# Minibinder design against a Comamonadaceae helix-turn-helix transcriptional regulator

Target sequence: MKDVSEQQLAKAVGAAISKARVQCGLTQDQAAEALEIGPEAISRMERGVVVPSLARLVEFAELFKCPVETFFNKATGLTDDNANAIAQHLNKLSRADRQFVLELVEKTCEHLARK

Starting binder: SFSIAAYLQRLLRQAVATALRQLIEKYLRAERRRKAAGLSEEEDEEEEEEEDREFLRELLQIIRFREAMLRVIARIAEAERRAS

Predicted structure:
């Protein structure tokens, strides 16, 4: 039985594949023909039945002319972020508060790198 | 108004983006090394499957860590509300 996190990942990746395919103007049949796979395989991946391999996702990225990272943005919480809002918040911090925030980010980055 | 919790959430997002990019680059490099190694078809398939499992495991670790940090940040947000 897949855990809930894996199921959520598969659905988010599948939705991102579908969105990128539609934005590129391709039907499922056209994408299947270009990648030399069955149209049911694409349909299963878009519905989130399984997380495609990274190699498969690179092929999608090349066909749809998008970065492969795009397929993971929703699952990792990287959808739409306002860079201007972040800059405005940083500019309002005192120097002491900015240092505290940078230290927290550094500790978080160190933790993620060890896992 | 400014919220420390909201600000930390945005910085966490940046750390996750960096970790994701590094993870993808790691396994794309591994794929290139495997394809260059001249393995038999069976050996290549076995290594690819193992690399795919490792990629998924590490990706899920990034996601779970983000979710845990968001719970910590949510406690900070609650404390901010009660102090105001």
């Amino acid at each position: 039985m897949k855990d809930v996190s894996e199921q959520q990942l598969a659905k988010a990746v599948g939705a991102a594949i579908s969105k990128a395919r539609v934005q590129c103007g391709l039907t499922q049949d056209q994408a299947a023909e270009a990648l030399e796979i069955g149209p049911e395989a694409i349909s299963r991946m878009e519905r989130g039945v399984v997380v495609p391999s990274l190699a498969r996702l690179v092929e999608f990225a090349e066909l749809f002319k998008c970065p492969v990272e795009t397929f993971f943005n929703k699952a990792t919480g990287l959808t739409d972020d306002n860079a201007n809002a972040i800059a405005q918040h940083l500019n309002k911090l005192s120097r002491a508060d900015r240092q505290f925030v940078l230290e927290l980010v550094e500790k978080t980055c160190e933790h993620l790198a060890r896992k | 108004s400014f919220s420390i919790a909201a600000y930390l959430q945005r910085l966490l997002r940046q750390a996750v983006a960096t970790a994701l990019r590094q993870l993808i680059e790691k396994y794309l490099r591994a794929e290139r090394r495997r394809k260059a190694a001249g393995l038999s078809e069976e050996e290549d398939e076995e290594e690819e499957e193992e690399e795919d499992r490792e990629f998924l495991r590490e990706l899920l670790q990034i996601i779970r860590f983000r979710e845990a940090m968001l719970r910590v940040i949510a406690r900070i947000a609650e404390a901010e509300r009660r102090a105001s």

All structures and binding outcomes here are computed predictions, not measurements.

## 1. Phe55Met

The first mutant replaces Phe55 in the binder's second helix. The starting design has no reliable pose, so the old residue has no assignable contacts. The predicted classification of Phe55Met is affinity-reducing. The mutant has no reliable pose either, which leaves the cost of trading a ring for a flexible chain unexplained.

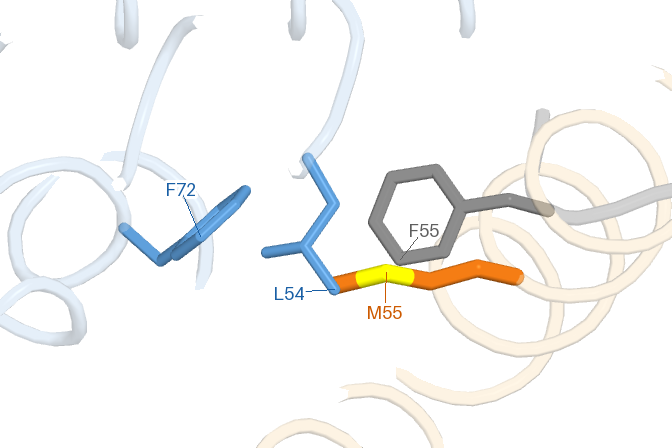
Phe55Met near target Leu54 and Phe72, with the old side chain gray, the new one orange and target residues blue. Here and below, any dashes link polar atoms that lie close in one sampled model; the text follows the consensus of the predictions, so the two can differ.

## 2. Arg13Asn

Binder Arg13, in the first helix, likewise has no established partners. Judged against the running best, still the starting design, Arg13Asn confers about no change in predicted binding. Exchanging the long cation for a short amide leaves the placement uncertain, and the replacement is not kept.

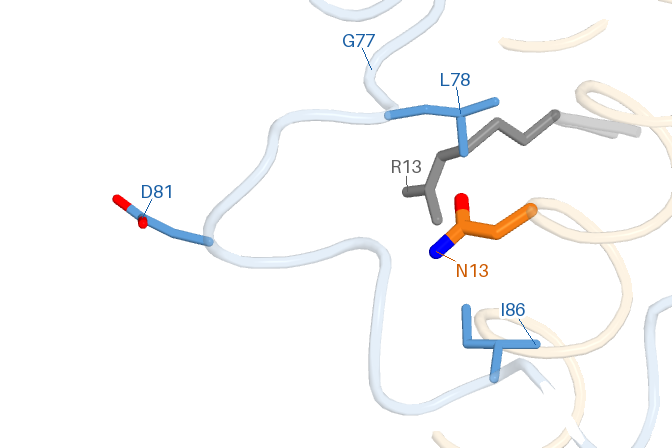
Arg13Asn with target Gly77, Leu78, Asp81 and Ile86.

## 3. Leu11Glu, Ile24Asn, Phe55Leu

This mutant changes binder Leu11 and Ile24 in the first helix and Phe55 in the second, none with known contacts. If the binder takes on these replacements, its engagement with the target will likely be impaired. No dependable pose emerges. Each change gives up nonpolar surface, which may matter, but their effects cannot be separated.

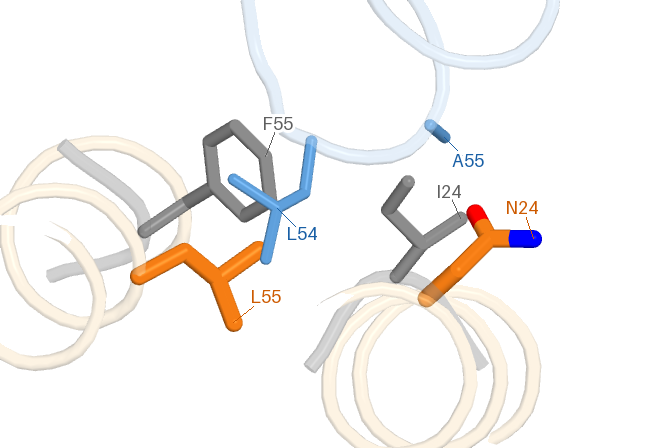
Ile24Asn and Phe55Leu near target Leu54 and Ala55, with the old binder overlaid on the new pose.

## 4. Tyr7Phe, Leu60Met, Arg66His

Binder Tyr7 lies in the first helix and Leu60 and Arg66 in the second, all without defined partners. The likely effect of replacing them together is that binding gets weaker. The complex remains uncertain, so contacts offer no explanation.

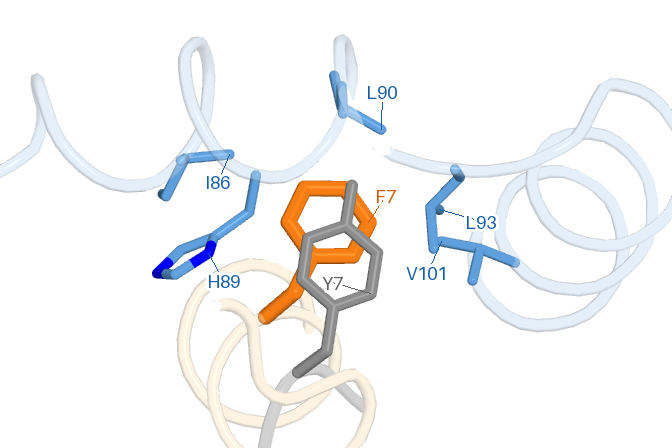
Tyr7Phe with target Ile86, His89, Leu90, Leu93 and Val101.

## 5. Arg13Lys, Arg21Gln, Ile24Thr, Leu56Met

These replacements affect binder Arg13, Arg21 and Ile24 in the first helix and Leu56 in the second, whose contacts are unknown. Predicted binding after the changes is weaker. Again there is no trustworthy pose to interpret, and the starting design stays the running best.

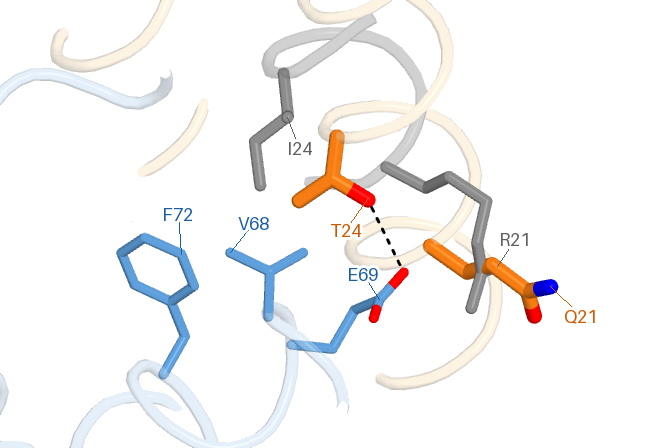
Ile24Thr and Arg21Gln near target Val68, Glu69 and Phe72.

## 6. Arg13Tyr, Glu31Ile, Glu67Arg

This mutant replaces charged binder residues with no established contacts: Arg13 and Glu31 in the first helix and Glu67 in the second. Next to the running best, the variant is predicted to bind the target better, and all three replacements are carried forward.

The binder now has a credible pose. Its Tyr13 packs against target Leu78, Asn82, Ala83 and Ile86 and hydrogen-bonds to the backbone of Thr79 and Ala83. Binder Ile31 rests on target Leu54 and Ala55, while binder Arg67 grazes target Ser5 and Gln8. Tyrosine and isoleucine plausibly suit these largely nonpolar patches better than charges do, though no replacement can be credited alone.

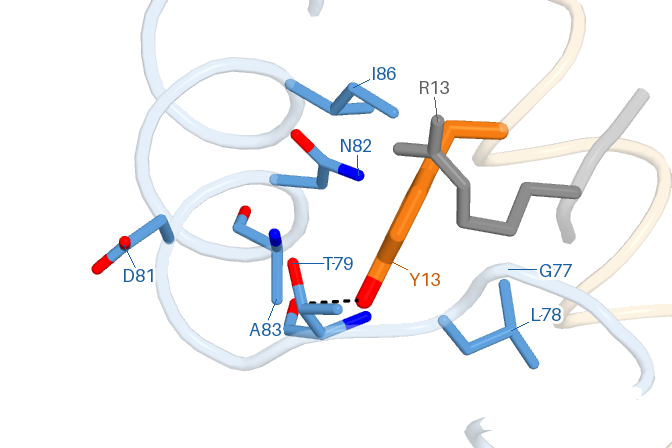
Arg13Tyr with target Leu78, Thr79, Asn82, Ala83 and Ile86.

## 7. Leu20Phe

Binder Leu20, in the first helix, lies against target Phe72 and Thr76. Leu20Phe is classified by prediction as strongly affinity-enhancing, and the mutant becomes the running best.

The ring keeps those partners and also reaches target Glu69 and Leu78. Binder Ile24 gains target Leu54 and binder Leu28 gains target Val68, although binder Leu11 leaves target Leu90. The larger side chain probably covers the surface around target Phe72 more fully and helps seat this stretch of helix.

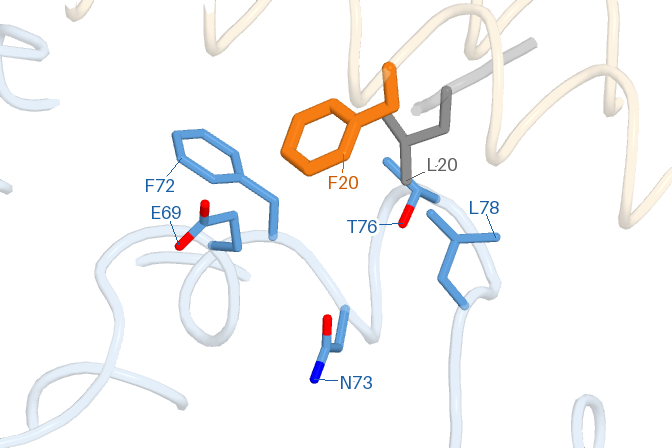
Leu20Phe with target Glu69, Phe72, Thr76 and Leu78.

## 8. Gln9Glu, Tyr27Leu, Glu48Lys

In the binder's first helix, Gln9 brushes target Ile86 and Tyr27 brushes target Leu54. Binder Glu48, in the second, lightly contacts target Ala55. Judged against the running best, these replacements confer greatly diminished predicted binding.

Binder Leu27 packs against target Leu54, but binder Glu9 and Lys48 find no lasting partner. Binder Ile24 and Leu28 both lose target Leu54, and Leu28 also loses target Val68. The lost packing may outweigh the local gain, and the altered charges could contribute.

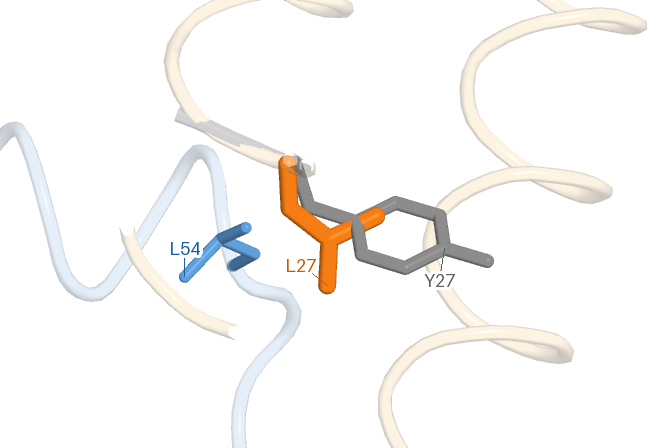
Tyr27Leu beside target Leu54, with the old binder overlaid on the new pose.

## 9. Phe20Tyr

Binder Phe20 sits against target Glu69, Phe72, Thr76 and Leu78. If the binder takes on Phe20Tyr, its engagement with the target will likely be severely impaired. The model can no longer place the binder reliably. The only addition is a hydroxyl, which suggests that this site lacks either room or a hydrogen-bond partner for it. Phe20 stays.

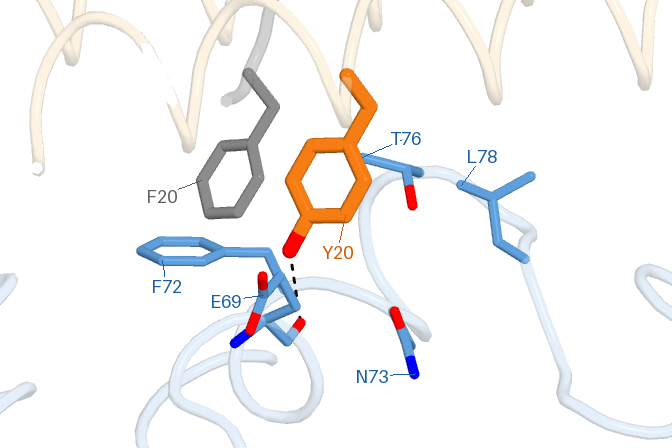
Phe20Tyr with target Glu69, Phe72, Thr76 and Leu78.

## 10. Ile24Leu

Binder Ile24, a turn along from Phe20, touches target Leu54, Glu69 and Phe72. The likely effect of Ile24Leu is that binding gets neither appreciably stronger nor weaker.

Leucine keeps target Leu54 and Glu69 but not Phe72. Elsewhere, binder Leu8 loses target Val101, and binder Met69 loses target Val105 and Cys109. Similar size and hydrophobicity probably make the isomers interchangeable here. The running best is unchanged.

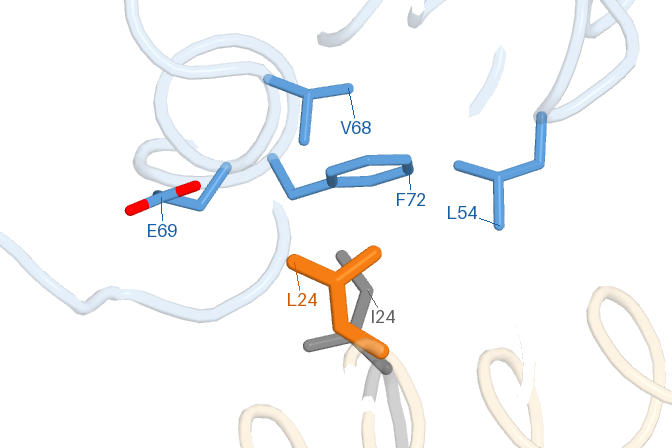
Ile24Leu with target Leu54, Val68, Glu69 and Phe72.

## 11. Arg10Ala, Phe20Leu, Gln22Arg, Ile24Leu

All of these sit in the binder's first helix. Arg10 packs against target Ile86 and His89, Phe20 against target Glu69, Phe72, Thr76 and Leu78, and Ile24 against target Leu54, Glu69 and Phe72. Binder Gln22 has no stable partner. Predicted binding after the replacements is stronger, and the whole set is carried forward.

The pose shifts. Binder Ala10 skims target Ile86 and Val105, and binder Arg22 skims target Ala113. Binder Leu20 keeps only target Phe72, and binder Leu24 meets target Glu69 and Phe72. Binder Leu8 loses target Val101 and Val105, and binder Leu28 loses target Val68.

These sparser contacts do not explain the gain. Ile24Leu was neutral alone and Phe20Leu reverses an earlier improvement, so one possibility is that removing the bulky Arg10 lets the helix settle differently, making the ring at position 20 dispensable.

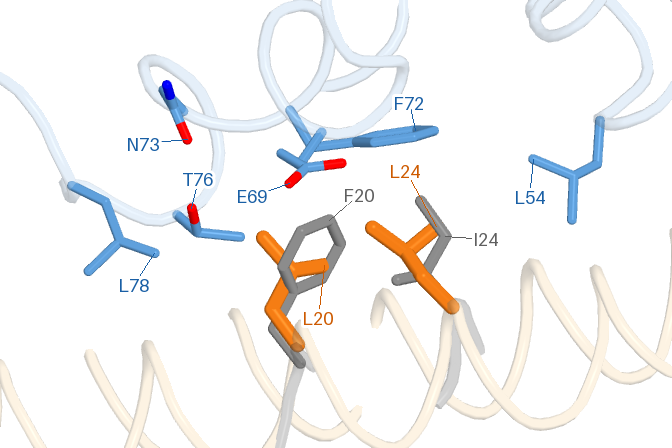
Phe20Leu and Ile24Leu near target Leu54, Glu69, Phe72, Thr76 and Leu78, with the old binder overlaid on the new pose.

## 12. Tyr7Phe, Arg22Gln, Arg66Asn

Binder Tyr7 packs against target Val101, Leu104 and Val105 and hydrogen-bonds to Thr108. Binder Arg22 just reaches target Ala113. Binder Arg66 lies along target Thr76 and Gly77, hydrogen-bonding to the Thr76 backbone. Next to the running best, the variant with all three replaced is predicted to bind worse.

Binder Phe7 retains the packing but has no hydroxyl for target Thr108. Binder Asn66 keeps the backbone bond without the packing, and binder Gln22 makes no steady contact. Any of these losses could contribute.

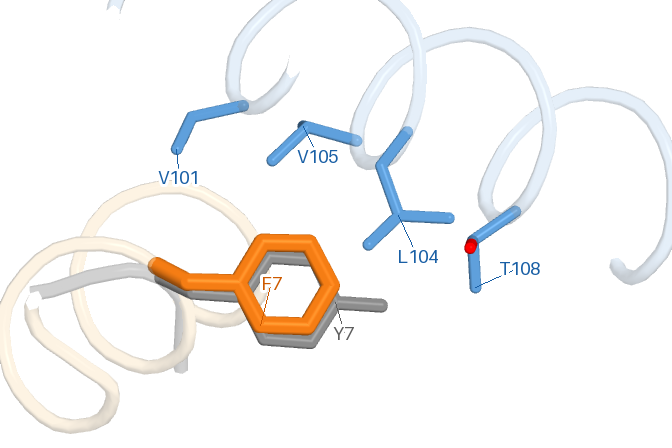
Tyr7Phe with target Val101, Leu104, Val105 and Thr108.

## 13. Ala10Gln, Arg21Ser, Tyr27Phe

In the binder's first helix, Ala10 lightly touches target Ile86 and Val105, Arg21 has no regular partner, and Tyr27 grazes target Leu54. This mutant's predicted classification is strongly affinity-reducing.

Binder Gln10 and Ser21 make no lasting contact, and binder Phe27 still only grazes target Leu54. The pose moves, and binder Tyr7 loses target Val101. A longer polar side chain at position 10 may displace the helix, but it is not tested alone.

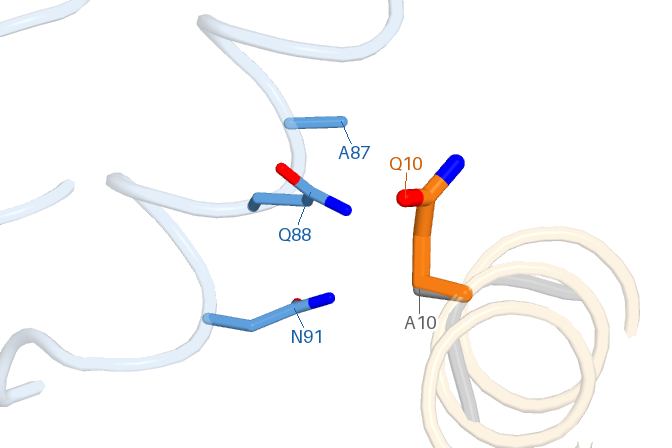
Ala10Gln near target Ala87, Gln88 and Asn91, with the old binder overlaid on the new pose.

## 14. Arg66His

Binder Arg66, in the second helix, covers target Thr76 and Gly77 and hydrogen-bonds to the Thr76 backbone. Judged against the running best, Arg66His confers much diminished predicted binding.

Histidine preserves the bond and the Gly77 contact but no longer packs against target Thr76, which binder Ile63 now touches. As with asparagine, the backbone bond alone seems insufficient. Arginine's reach, and perhaps its charge, probably matter where this target helix ends.

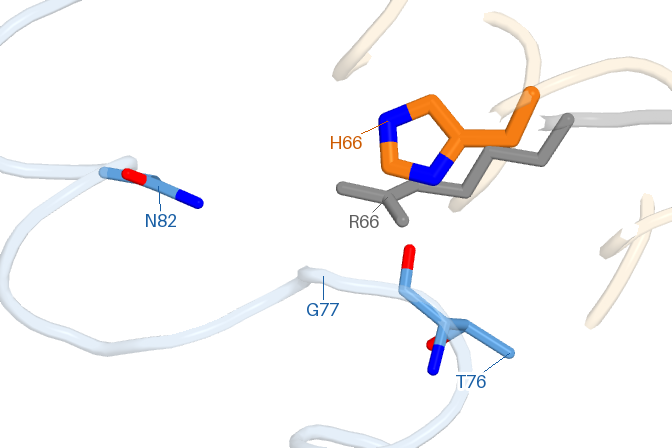
Arg66His with target Thr76, Gly77 and Asn82.

## 15. Leu11Tyr, Val16Asn, Ala17Gly, Leu60Met

In the binder's first helix, Leu11 touches target Thr108, Val16 touches target Thr76 and Leu78, and Ala17 touches target Leu78. Binder Leu60, in the second, rests on target Ser5, Glu6 and Leu9. If the binder takes on these replacements, its engagement will likely be greatly impaired.

Binder Met60 keeps the same partners. Binder Asn16 trades its packing for a hydrogen bond to the target Thr76 backbone, and binder Gly17 scarcely reaches target Leu78. The pose shifts, bringing binder Tyr11 onto target Leu90 and Leu102, with new packing from binder Tyr7, Leu8 and Ala10. However, binder Tyr13 loses target Ile86 and binder Arg66 loses its backbone bond. Uncovering target Leu78 is a plausible cost, and glycine may also destabilize the helix.

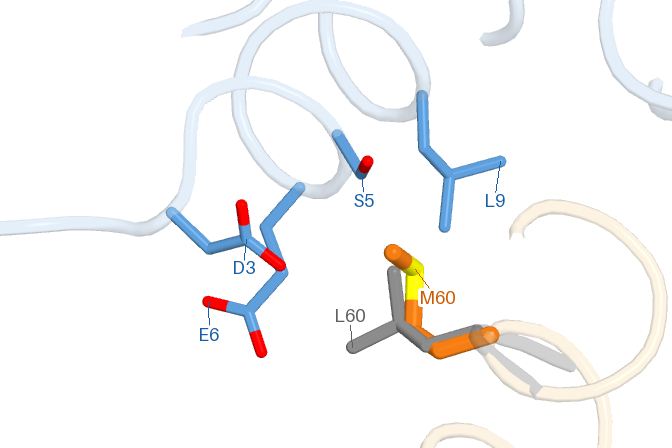
Leu60Met near target Asp3, Ser5, Glu6 and Leu9, with the old binder overlaid on the new pose.

## 16. Arg67Phe

Binder Arg67, in the second helix, hydrogen-bonds to target Ser5 and Gln8. The likely effect of Arg67Phe is that binding gets weaker. The ring cannot form those bonds and only brushes target Gln8, suggesting that this polar patch prefers a long hydrogen-bond donor. Arg67 stays.

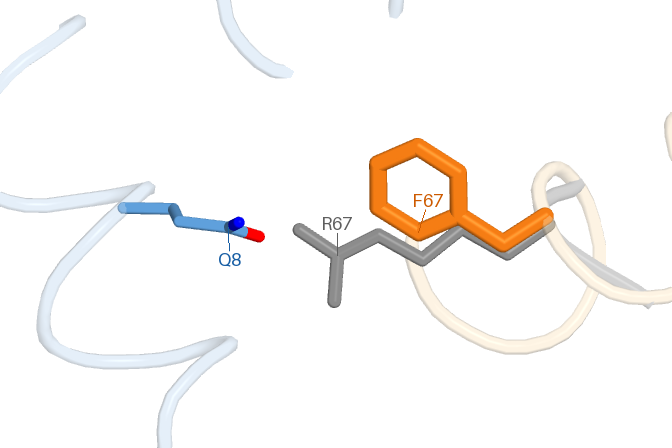
Arg67Phe beside target Gln8, with the old binder overlaid on the new pose.

## What the target wants from a binder

The best design overall is mutant 11, which differs from the start by Arg10Ala, Arg13Tyr, Gln22Arg, Ile24Leu, Glu31Ile and Glu67Arg. It has a confidently modelled interface and is predicted to bind far better than the start.

Final binder: SFSIAAYLQALLYQAVATALRRLLEKYLRAIRRRKAAGLSEEEDEEEEEEEDREFLRELLQIIRFRRAMLRVIARIAEAERRAS

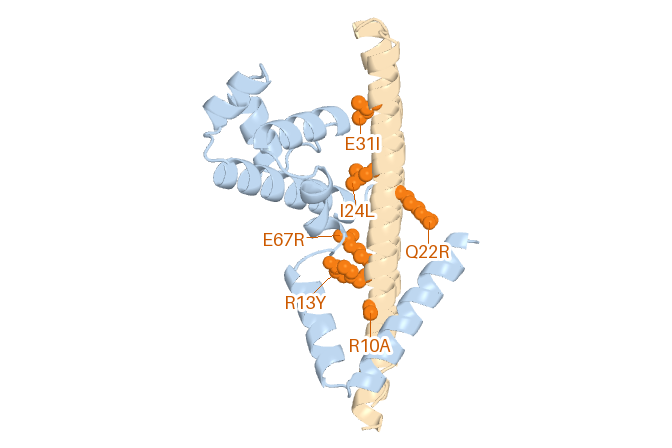
The final complex, with the target pale blue, the binder pale orange and side chains that differ from the start as orange spheres.

The predictions favor a broad nonpolar face across both binder helices. Binder Phe2 and Tyr7 cover the target helix around Val101 and Leu104, while Tyr13, Val16 and Ala17 surround target Leu78. Binder Leu20, Leu24, Phe55 and Leu59 gather on target Phe72. Binder Leu28 and Ile31 meet target Leu54, and binder Leu59, Leu60 and Ile63 meet target Leu9. Binder position 24 accepts isoleucine or leucine, and position 20 takes phenylalanine or leucine depending on the accompanying residues.

Specific polar contacts complete this face. The models favor arginine at binder position 66 for target Thr76 and Gly77, and at 67 for target Ser5 and Gln8. The final model also has hydrogen bonds from binder Tyr7 to target Thr108 and from binder Asp52 to the target Leu54 backbone, plus a salt bridge between binder Arg64 and target Asp3, though none is tested in isolation.

The predictions disfavor binder Tyr20, Met55, His66 and Phe67, each tested alone. Combined mutants suggest, less firmly, keeping position 10 small, retaining the Tyr7 hydroxyl, and avoiding polar residues at 16 and 24 and glycine at 17.